Q: How can a nanobody grip a surface where greasy side chains lie among charges and exposed strand backbone? That is the problem posed by this site on a DeoR family transcriptional regulator from Prevotella.

The target is: MGNFNERQAQIIKLFADEPTAMVTIKDLEVKFGVSPTTAKSDIIGLLGENIVSEISLNKVKRAYIKGDGLDELLSKA

The starting nanobody is: EVQLVESGGGLVQPGGSLRLSCAASRFSISNYYLYWVRQAPGKGLEWVSEINAKGNSTKYPDSVKGRFTISRDNAKNTLYLQMNSLRPEDTAVYYCAAEAVAPFAGLGGGVFNYRGQGTLVTVSS

The two are predicted to dock like this:
């Protein structure tokens, strides 16, 4: 089942508080003091639940925004 | 509340032109990379253009290169997209986005990267 770790819970709260936010993997590495692999793993879990969505900023750069599933997740809390 | 607000969308015939604006409030765009991205009905988000903080480097995918021009006016805190020779496949909601030049270093919970709510462009005969 989709259990969220502490870092993922903080990402969920970030988007709940700032629905127009956009974050990158580097932002998460810096915020949590984790490797790029760990940050990507956290985001992949949230993508799978539609809590975040991926956006391409150019040919190679990716960022993450609020997904359509976030409001549904928050209403069940 | 930090905001990016897109405007200038509308209905236009193929071959027409539109100019989109993205006004920023409660933060300065001066230290930000700025982007336009779009989402066609039923599709994922697609990047459309990038401009660096100084405004002297721009990037476009092949699908819009030569037709679209990104620009910025830091004094007016505004980003623009001039869209010429519009095609039905350009129909989408267009969003602006701002990415801080420096990595996120603020640990007070603020958000440094932003996007707007979008403006609809419909290209149809």
């Amino acid at each position: 089942m989709g259990n969220f770790n502490e870092r993922q819970a903080q990402i969920i709260k970030l988007f709940a508080d700032e629905p127009t936010a956009m974050v990158t993997i580097k932002d998460l590495e810096v915020k949590f003091g984790v490797s790029p692999t760990t940050a990507k793993s956290d985001i992949i879990g949230l993508l799978g639940e539609n809590i975040v969505s991926e956006i391409s900023l150019n040919k190679v750069k990716r960022a993450y925004i609020k997904g359509d599933g976030l409001d549904e997740l928050l209403s069940k809390a | 509340e930090v905001q990016l607000v897109e405007s200038g969308g509308g209905l236009v015939q193929p071959g027409g032109s539109l100019r989109l604006s993205c006004a920023a409030s409660r933060f300065s765009i001066s230290n930000y990379y700025l982007y336009w991205v779009r989402q066609a009905p039923g599709k994922g988000l697609e990047w459309v253009s990038e401009i660096n903080a100084k405004g002297n480097s721009t990037k476009y995918p092949d699908s819009v290169k030569g037709r679209f021009t990104i620009s910025r006016d830091n004094a007016k805190n505004t980003l623009y997209l001039q869209m010429n020779s519009l095609r039905p496949e350009d129909t989408a909601v267009y969003y602006c986005a701002a990415e801080a030049v420096a990595p996120f270093a603020g640990l007070g919970g603020g958000v440094f990267n932003y996007r707007g709510q979008g403006t609809l462009v419909t290209v149809s005969s």

A: It has to cover nonpolar surface while giving partners to the polar groups it takes out of water. Every structure and outcome here is computed, and none is measured.

Q: The first step is E50→S + E99→W in the nanobody. E50 in CDR2 hydrogen-bonds to target N58, and E99 in CDR3 forms a salt bridge with target K61. Is this variant going to bind worse?

A: Yes, worse, by prediction. No reliable pose emerges. Losing two polar partners may explain it, and the start remains the reference, the design each step builds on.

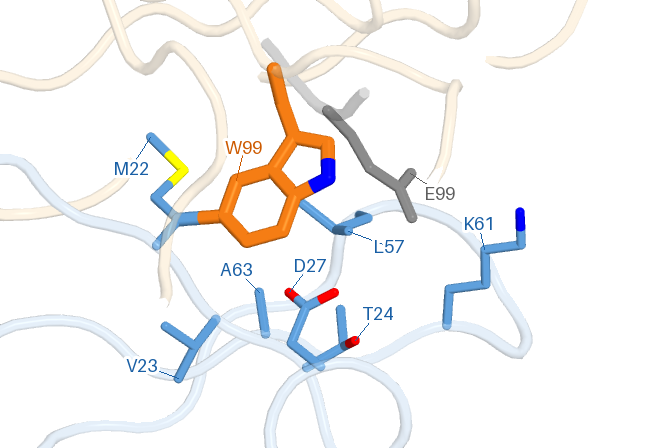
E99→W near target M22, T24 and K61, with the old side chain gray, the new one orange and target residues blue. Dashes in these pictures mark polar contacts in a single prediction; the description keeps to bonds found in a majority of the models.

Q: In CDR3, A97 rests on target M22, while N113 hydrogen-bonds to that residue's backbone and to target D27. How's binding affected by A97→G + N113→T?

A: Negatively, in the model, with no dependable placement. Branched threonine may fit poorly against the target strand, though the mutations can't be separated.

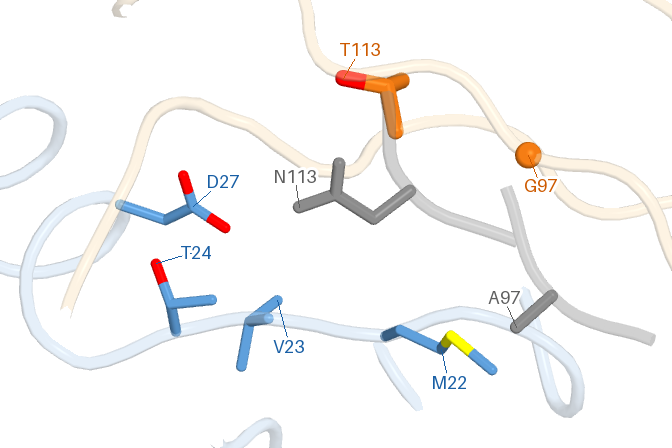
N113→T and A97→G near target M22 and D27.

Q: A98 grazes target M22, and V111 has no lasting contact. Does A98→V + V111→Y in CDR3 strengthen or weaken the complex?

A: It is predicted to do neither. V98 still only grazes, Y111 meets target L14, and nanobody W47 hydrogen-bonds to target L57's backbone. The added contacts bring no clear benefit, so the reference stays.

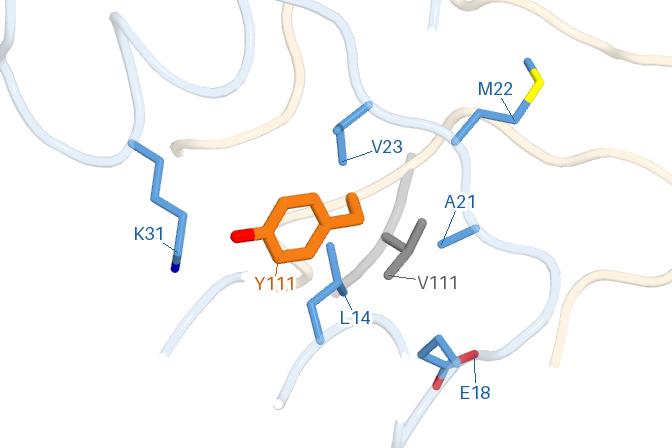
V111→Y near target L14, A21 and V23.

Q: Does F112→S + Y114→L tend to improve or spoil binding? Late in CDR3, F112 has no stable partner, and Y114 brushes target T20 and M22.

A: It tends to improve predicted binding, and becomes the reference. S112 just reaches target D27, L114 brushes target T20 through M22, and nanobody Y35 hydrogen-bonds to target K61. Shedding two underused rings may help the loop settle.

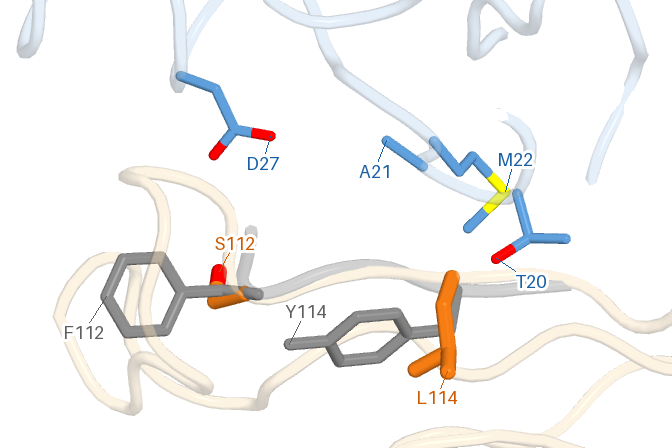
Y114→L and F112→S near target T20, M22 and D27.

Q: Is binding worse or better with E50→A + A98→G + E99→R + S112→P? The glutamates hold target N58 and K61; the others lightly touch target M22 and D27.

A: Worse, as modelled, and the pose is uncertain. Arginine could repel target K61, and proline could distort the loop.

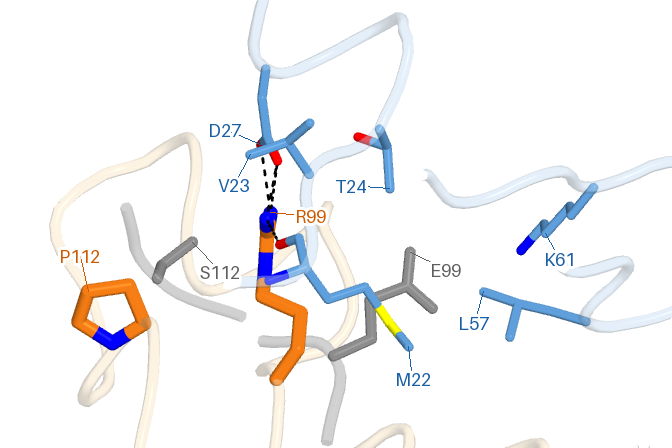
E99→R and S112→P near target D27 and K61.

Q: Which direction does binding move with A105→I + G106→F + N113→F + L114→Y in CDR3? The first two lack steady contacts, N113 bonds to target M22 and D27, and L114 skims the surface.

A: Downward, in the prediction, with no trustworthy pose. Phenylalanine cannot supply asparagine's side-chain hydrogen bonds and may crowd the strand.

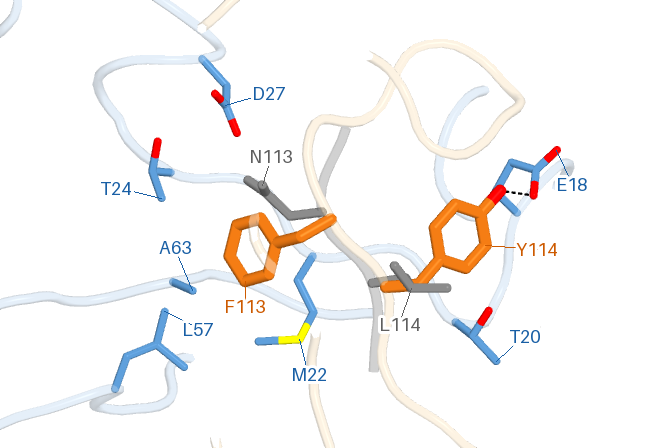
N113→F and L114→Y near target T20, M22 and D27.

Q: E99→L + N113→G replaces the side chains that bond to target K61, M22 and D27. Is this variant going to bind worse?

A: No, better, by prediction, and it becomes the reference. L99 lies against target M22 and T24, while G113 keeps the backbone hydrogen bond to M22. Nanobody V37 and V111 reach target I55 and V23, respectively, and nanobody E50 pairs with target K61. Glycine plausibly makes room for leucine to cover the methionine.

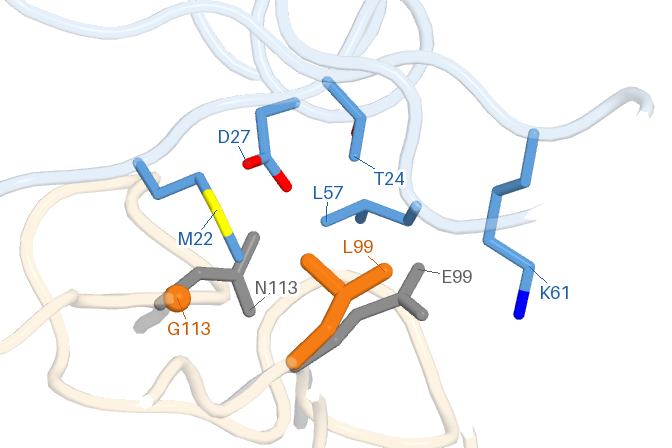
N113→G and E99→L near target M22, T24 and K61.

Q: How's binding affected by S28→D + N31→T + A105→G + G108→F? None of these CDR1 and CDR3 positions consistently touches the target.

A: Positively, in the model, and all four carry forward. F108 lies on target E18 and A21, while nanobody V111 leaves A21. The ring probably helps by burying surface, since the other three still lack contacts, but its effect isn't isolated.

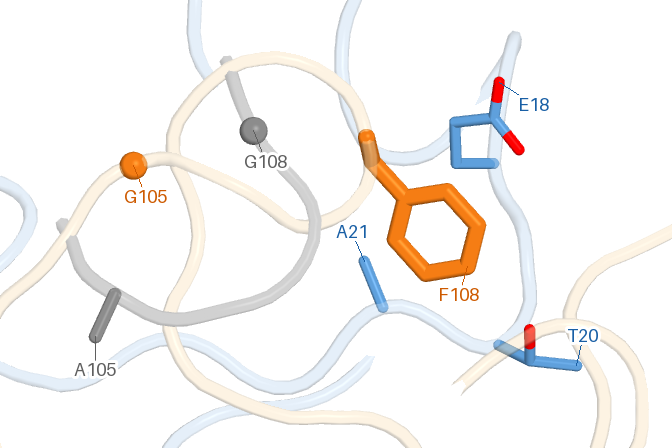
G108→F and A105→G near target E18 and A21, with the old binder laid onto the new pose.

Q: Does L99→E + G110→A + S112→T + G113→N strengthen or weaken the complex? L99 covers target M22, T24 and K61; G110 grazes target D27, to which S112 now hydrogen-bonds; G113 pairs with target M22.

A: It weakens the predicted complex greatly. E99 and N113 recover their old bonds, but A110 and T112 lose contact, and nanobody F108 shifts to target K31. The restored polar bonds apparently can't replace leucine's packing and serine's bonds.

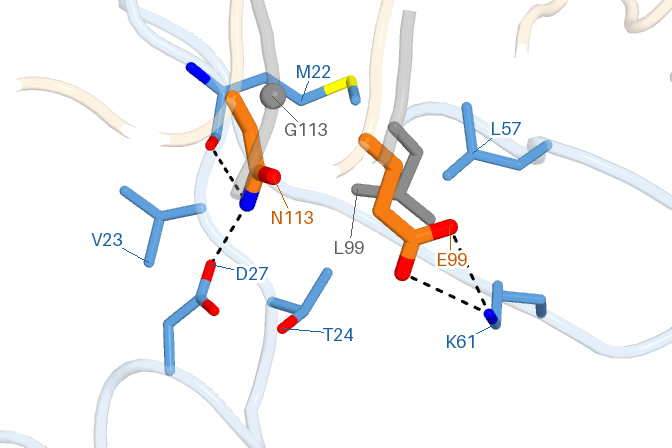
G113→N and L99→E near target M22, D27 and K61.

Q: L99→E + F108→G + S112→F + G113→N restores starting residues at positions touching target M22, E18 and D27. Does that tend to improve or spoil binding?

A: It tends to spoil it badly, as computed. The old polar bonds return, but G108 loses contact and F112 merely brushes target E18. Again, extra side-chain bonds seem a poor trade for the loop's fit.

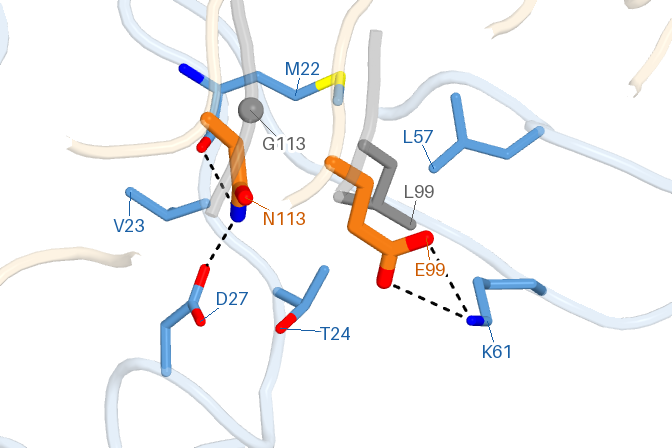
G113→N and L99→E beside target M22, T24 and K61.

Q: Is binding worse or better with Y35→D + V111→Y + G113→M + L114→R? Y35 in CDR1 contacts target L57, V111 contacts target L14 and V23, and the other two lie by target M22.

A: Far worse, by prediction, with no convincing pose. A charge beside leucine and bulk against the strand are both plausible causes.

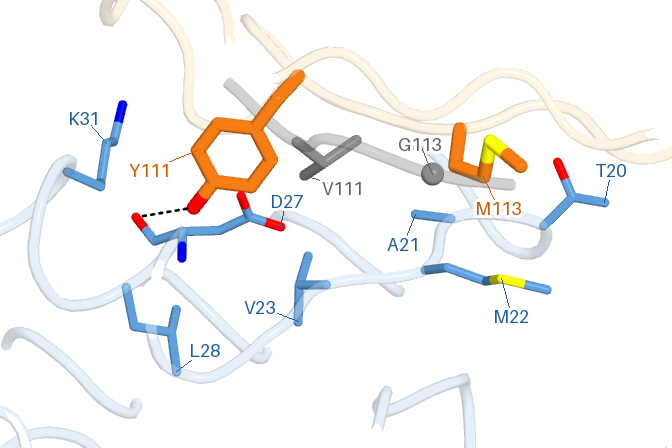
G113→M and V111→Y near target A21, M22 and V23.

Q: Nanobody N56 in CDR2 and A100 in CDR3 have no regular target partner. Which direction does binding move with N56→T + A100→D?

A: Downward, in the model. Neither new residue engages, while L99 loses target T24 and F108 loses target E18 and A21. That suggests an indirect shift, whose cause the contacts don't reveal.

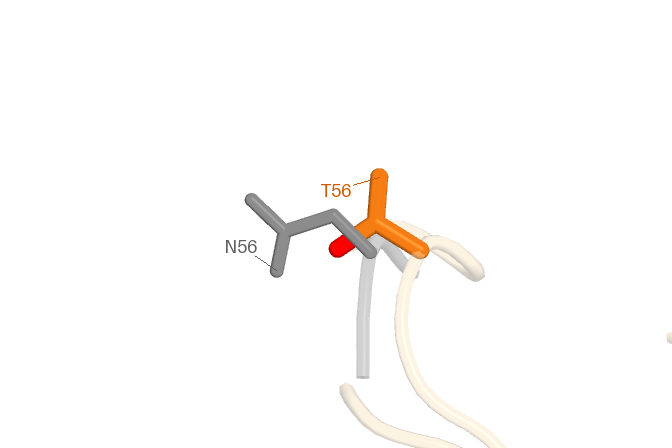
N56→T, with no target residue close enough to draw.

Q: E50 hydrogen-bonds to target N58, and S112 to target D27. Is the E50→I + S112→Y variant going to bind worse?

A: Yes, far worse is the prediction, and its placement is unresolved. Isoleucine can't make glutamate's bond, and tyrosine is probably too long to mimic serine.

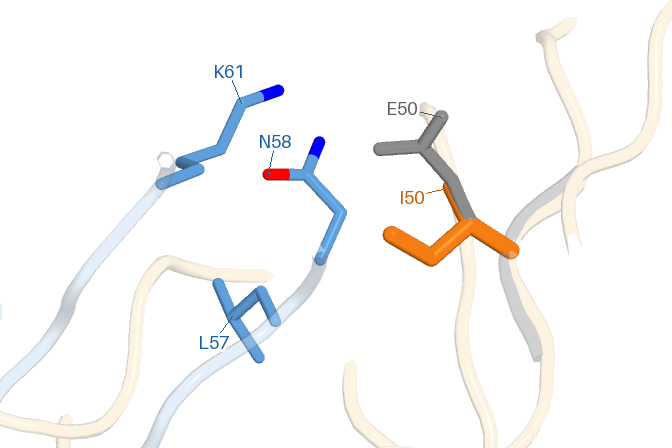
E50→I near target L57, N58 and K61, with the variant laid onto the earlier design's pose.

Q: How's binding affected by A100→D + V101→G, at CDR3 neighbours that both lack steady contacts?

A: Positively, as modelled, making this the reference. D100 forms a salt bridge with target K61, and nanobody F104 gains target K26 and D27. Since the same aspartate makes no bridge when paired with N56→T, the adjacent glycine may give it the freedom to reach.

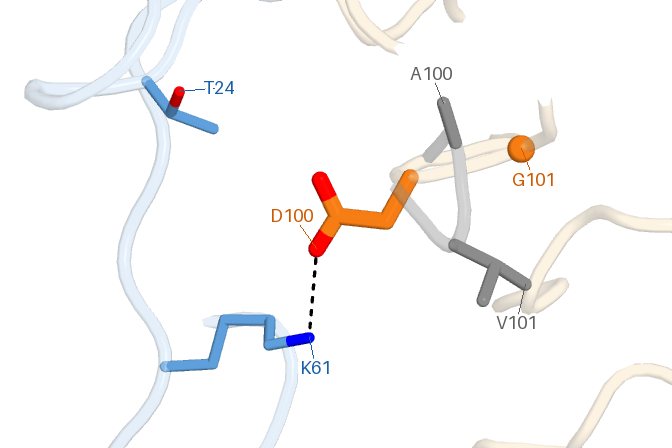
A100→D and V101→G near target T24 and K61.

Q: F104 lies on the target helix at K26, D27 and V30, and G113 pairs with target M22. Does F104→H + G113→V strengthen or weaken the complex?

A: It weakens it sharply, by prediction. H104 disengages. V113 touches target M22 without the backbone bond, and nanobody A97 and L99 lose that methionine. Valine may wedge the surfaces apart.

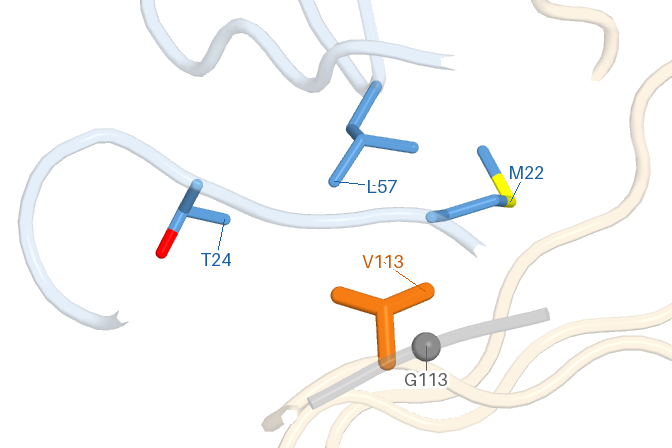
G113→V near target M22, T24 and L57.

Q: L99 sits among target M22, T24, L57 and K61, and F108 on target E18 and A21. Does L99→W + F108→N tend to improve or spoil binding?

A: It tends to spoil predicted binding severely. W99 keeps only target L57 and K61, N108 has no partner, and nanobody D100 loses its salt bridge. Tryptophan seems too large for this spot, and asparagine a poor substitute for a ring.

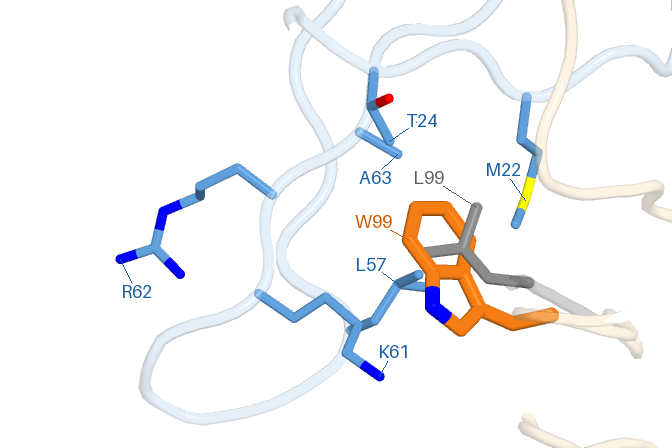
L99→W among target M22, T24, L57 and K61.

Q: Is binding worse or better with F104→D + L114→Y? F104 covers the target helix, and L114 skims target T20 through M22.

A: Much worse, as computed. Y114 skims the same residues, but D104 hardly reaches target K26 and V30, and nanobody D100 and F108 lose their partners. Aspartate offers little packing surface and may be repelled by target D27.

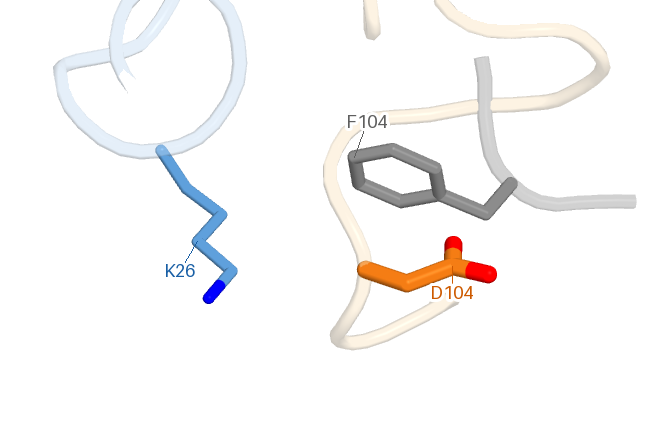
F104→D near target K26, with the old binder laid onto the new pose.

Q: S112 bonds to target D27, and G113 to target M22. Which direction does binding move with S112→N + G113→Y?

A: Steeply downward, in the prediction, with no credible pose. Larger side chains probably block the backbone's close approach.

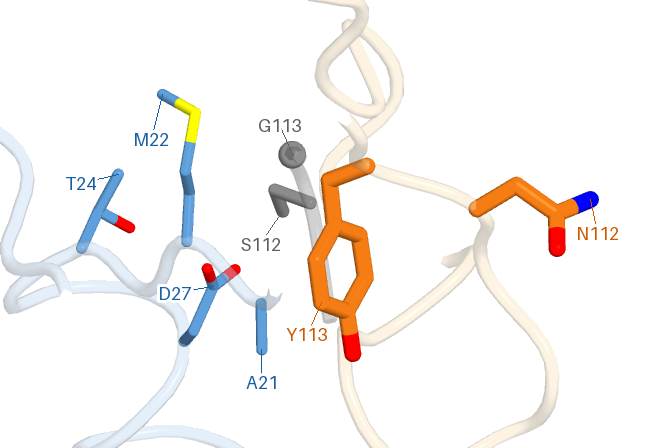
G113→Y and S112→N near target M22, T24 and D27.

Q: Which design comes out best overall?

A: The reference reached with A100→D + V101→G, which also carries S28→D + N31→T + E99→L + A105→G + G108→F + F112→S + N113→G + Y114→L. It is predicted to bind far better than the start, with a confidently modelled interface.

Its sequence is: EVQLVESGGGLVQPGGSLRLSCAASRFDISTYYLYWVRQAPGKGLEWVSEINAKGNSTKYPDSVKGRFTISRDNAKNTLYLQMNSLRPEDTAVYYCAALDGAPFGGLFGGVSGLRGQGTLVTVSS

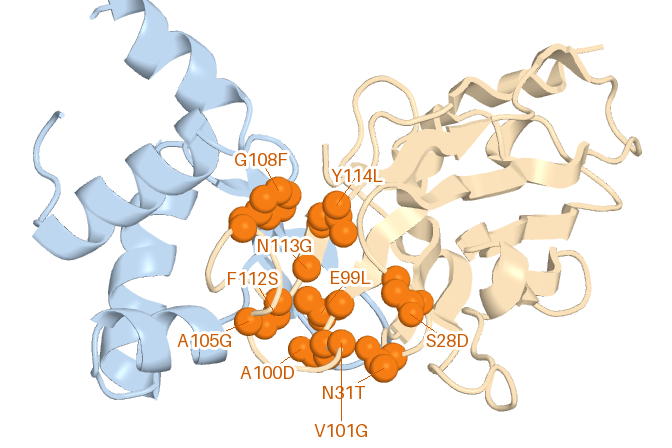
The whole final complex, target pale blue and binder pale orange, with side chains that differ from the start as orange spheres.

Q: What does this target want from a binder?

A: The predictions favor a close fit around target M22, with nanobody G113 pairing backbone to backbone and a medium-sized nonpolar L99 alongside. They favor aromatic rings at nanobody 104, on the target helix, and at 108, over target E18 and A21, with nanobody V111 covering target L14 and V23.

The favored polar pairs, nanobody first, are S112 with D27, D100 with K61, E50 with N58, and the backbones of R115 and T20. Nanobody Y35, V37, L45 and W47 supply nonpolar cover for target I55 and L57.

The predictions disfavor anything larger than glycine at nanobody 113 or serine at 112, charge or great bulk at 99, polar replacements for the two phenylalanines, and loss of E50. Because the mutations come in groups, each single-position preference remains an inference.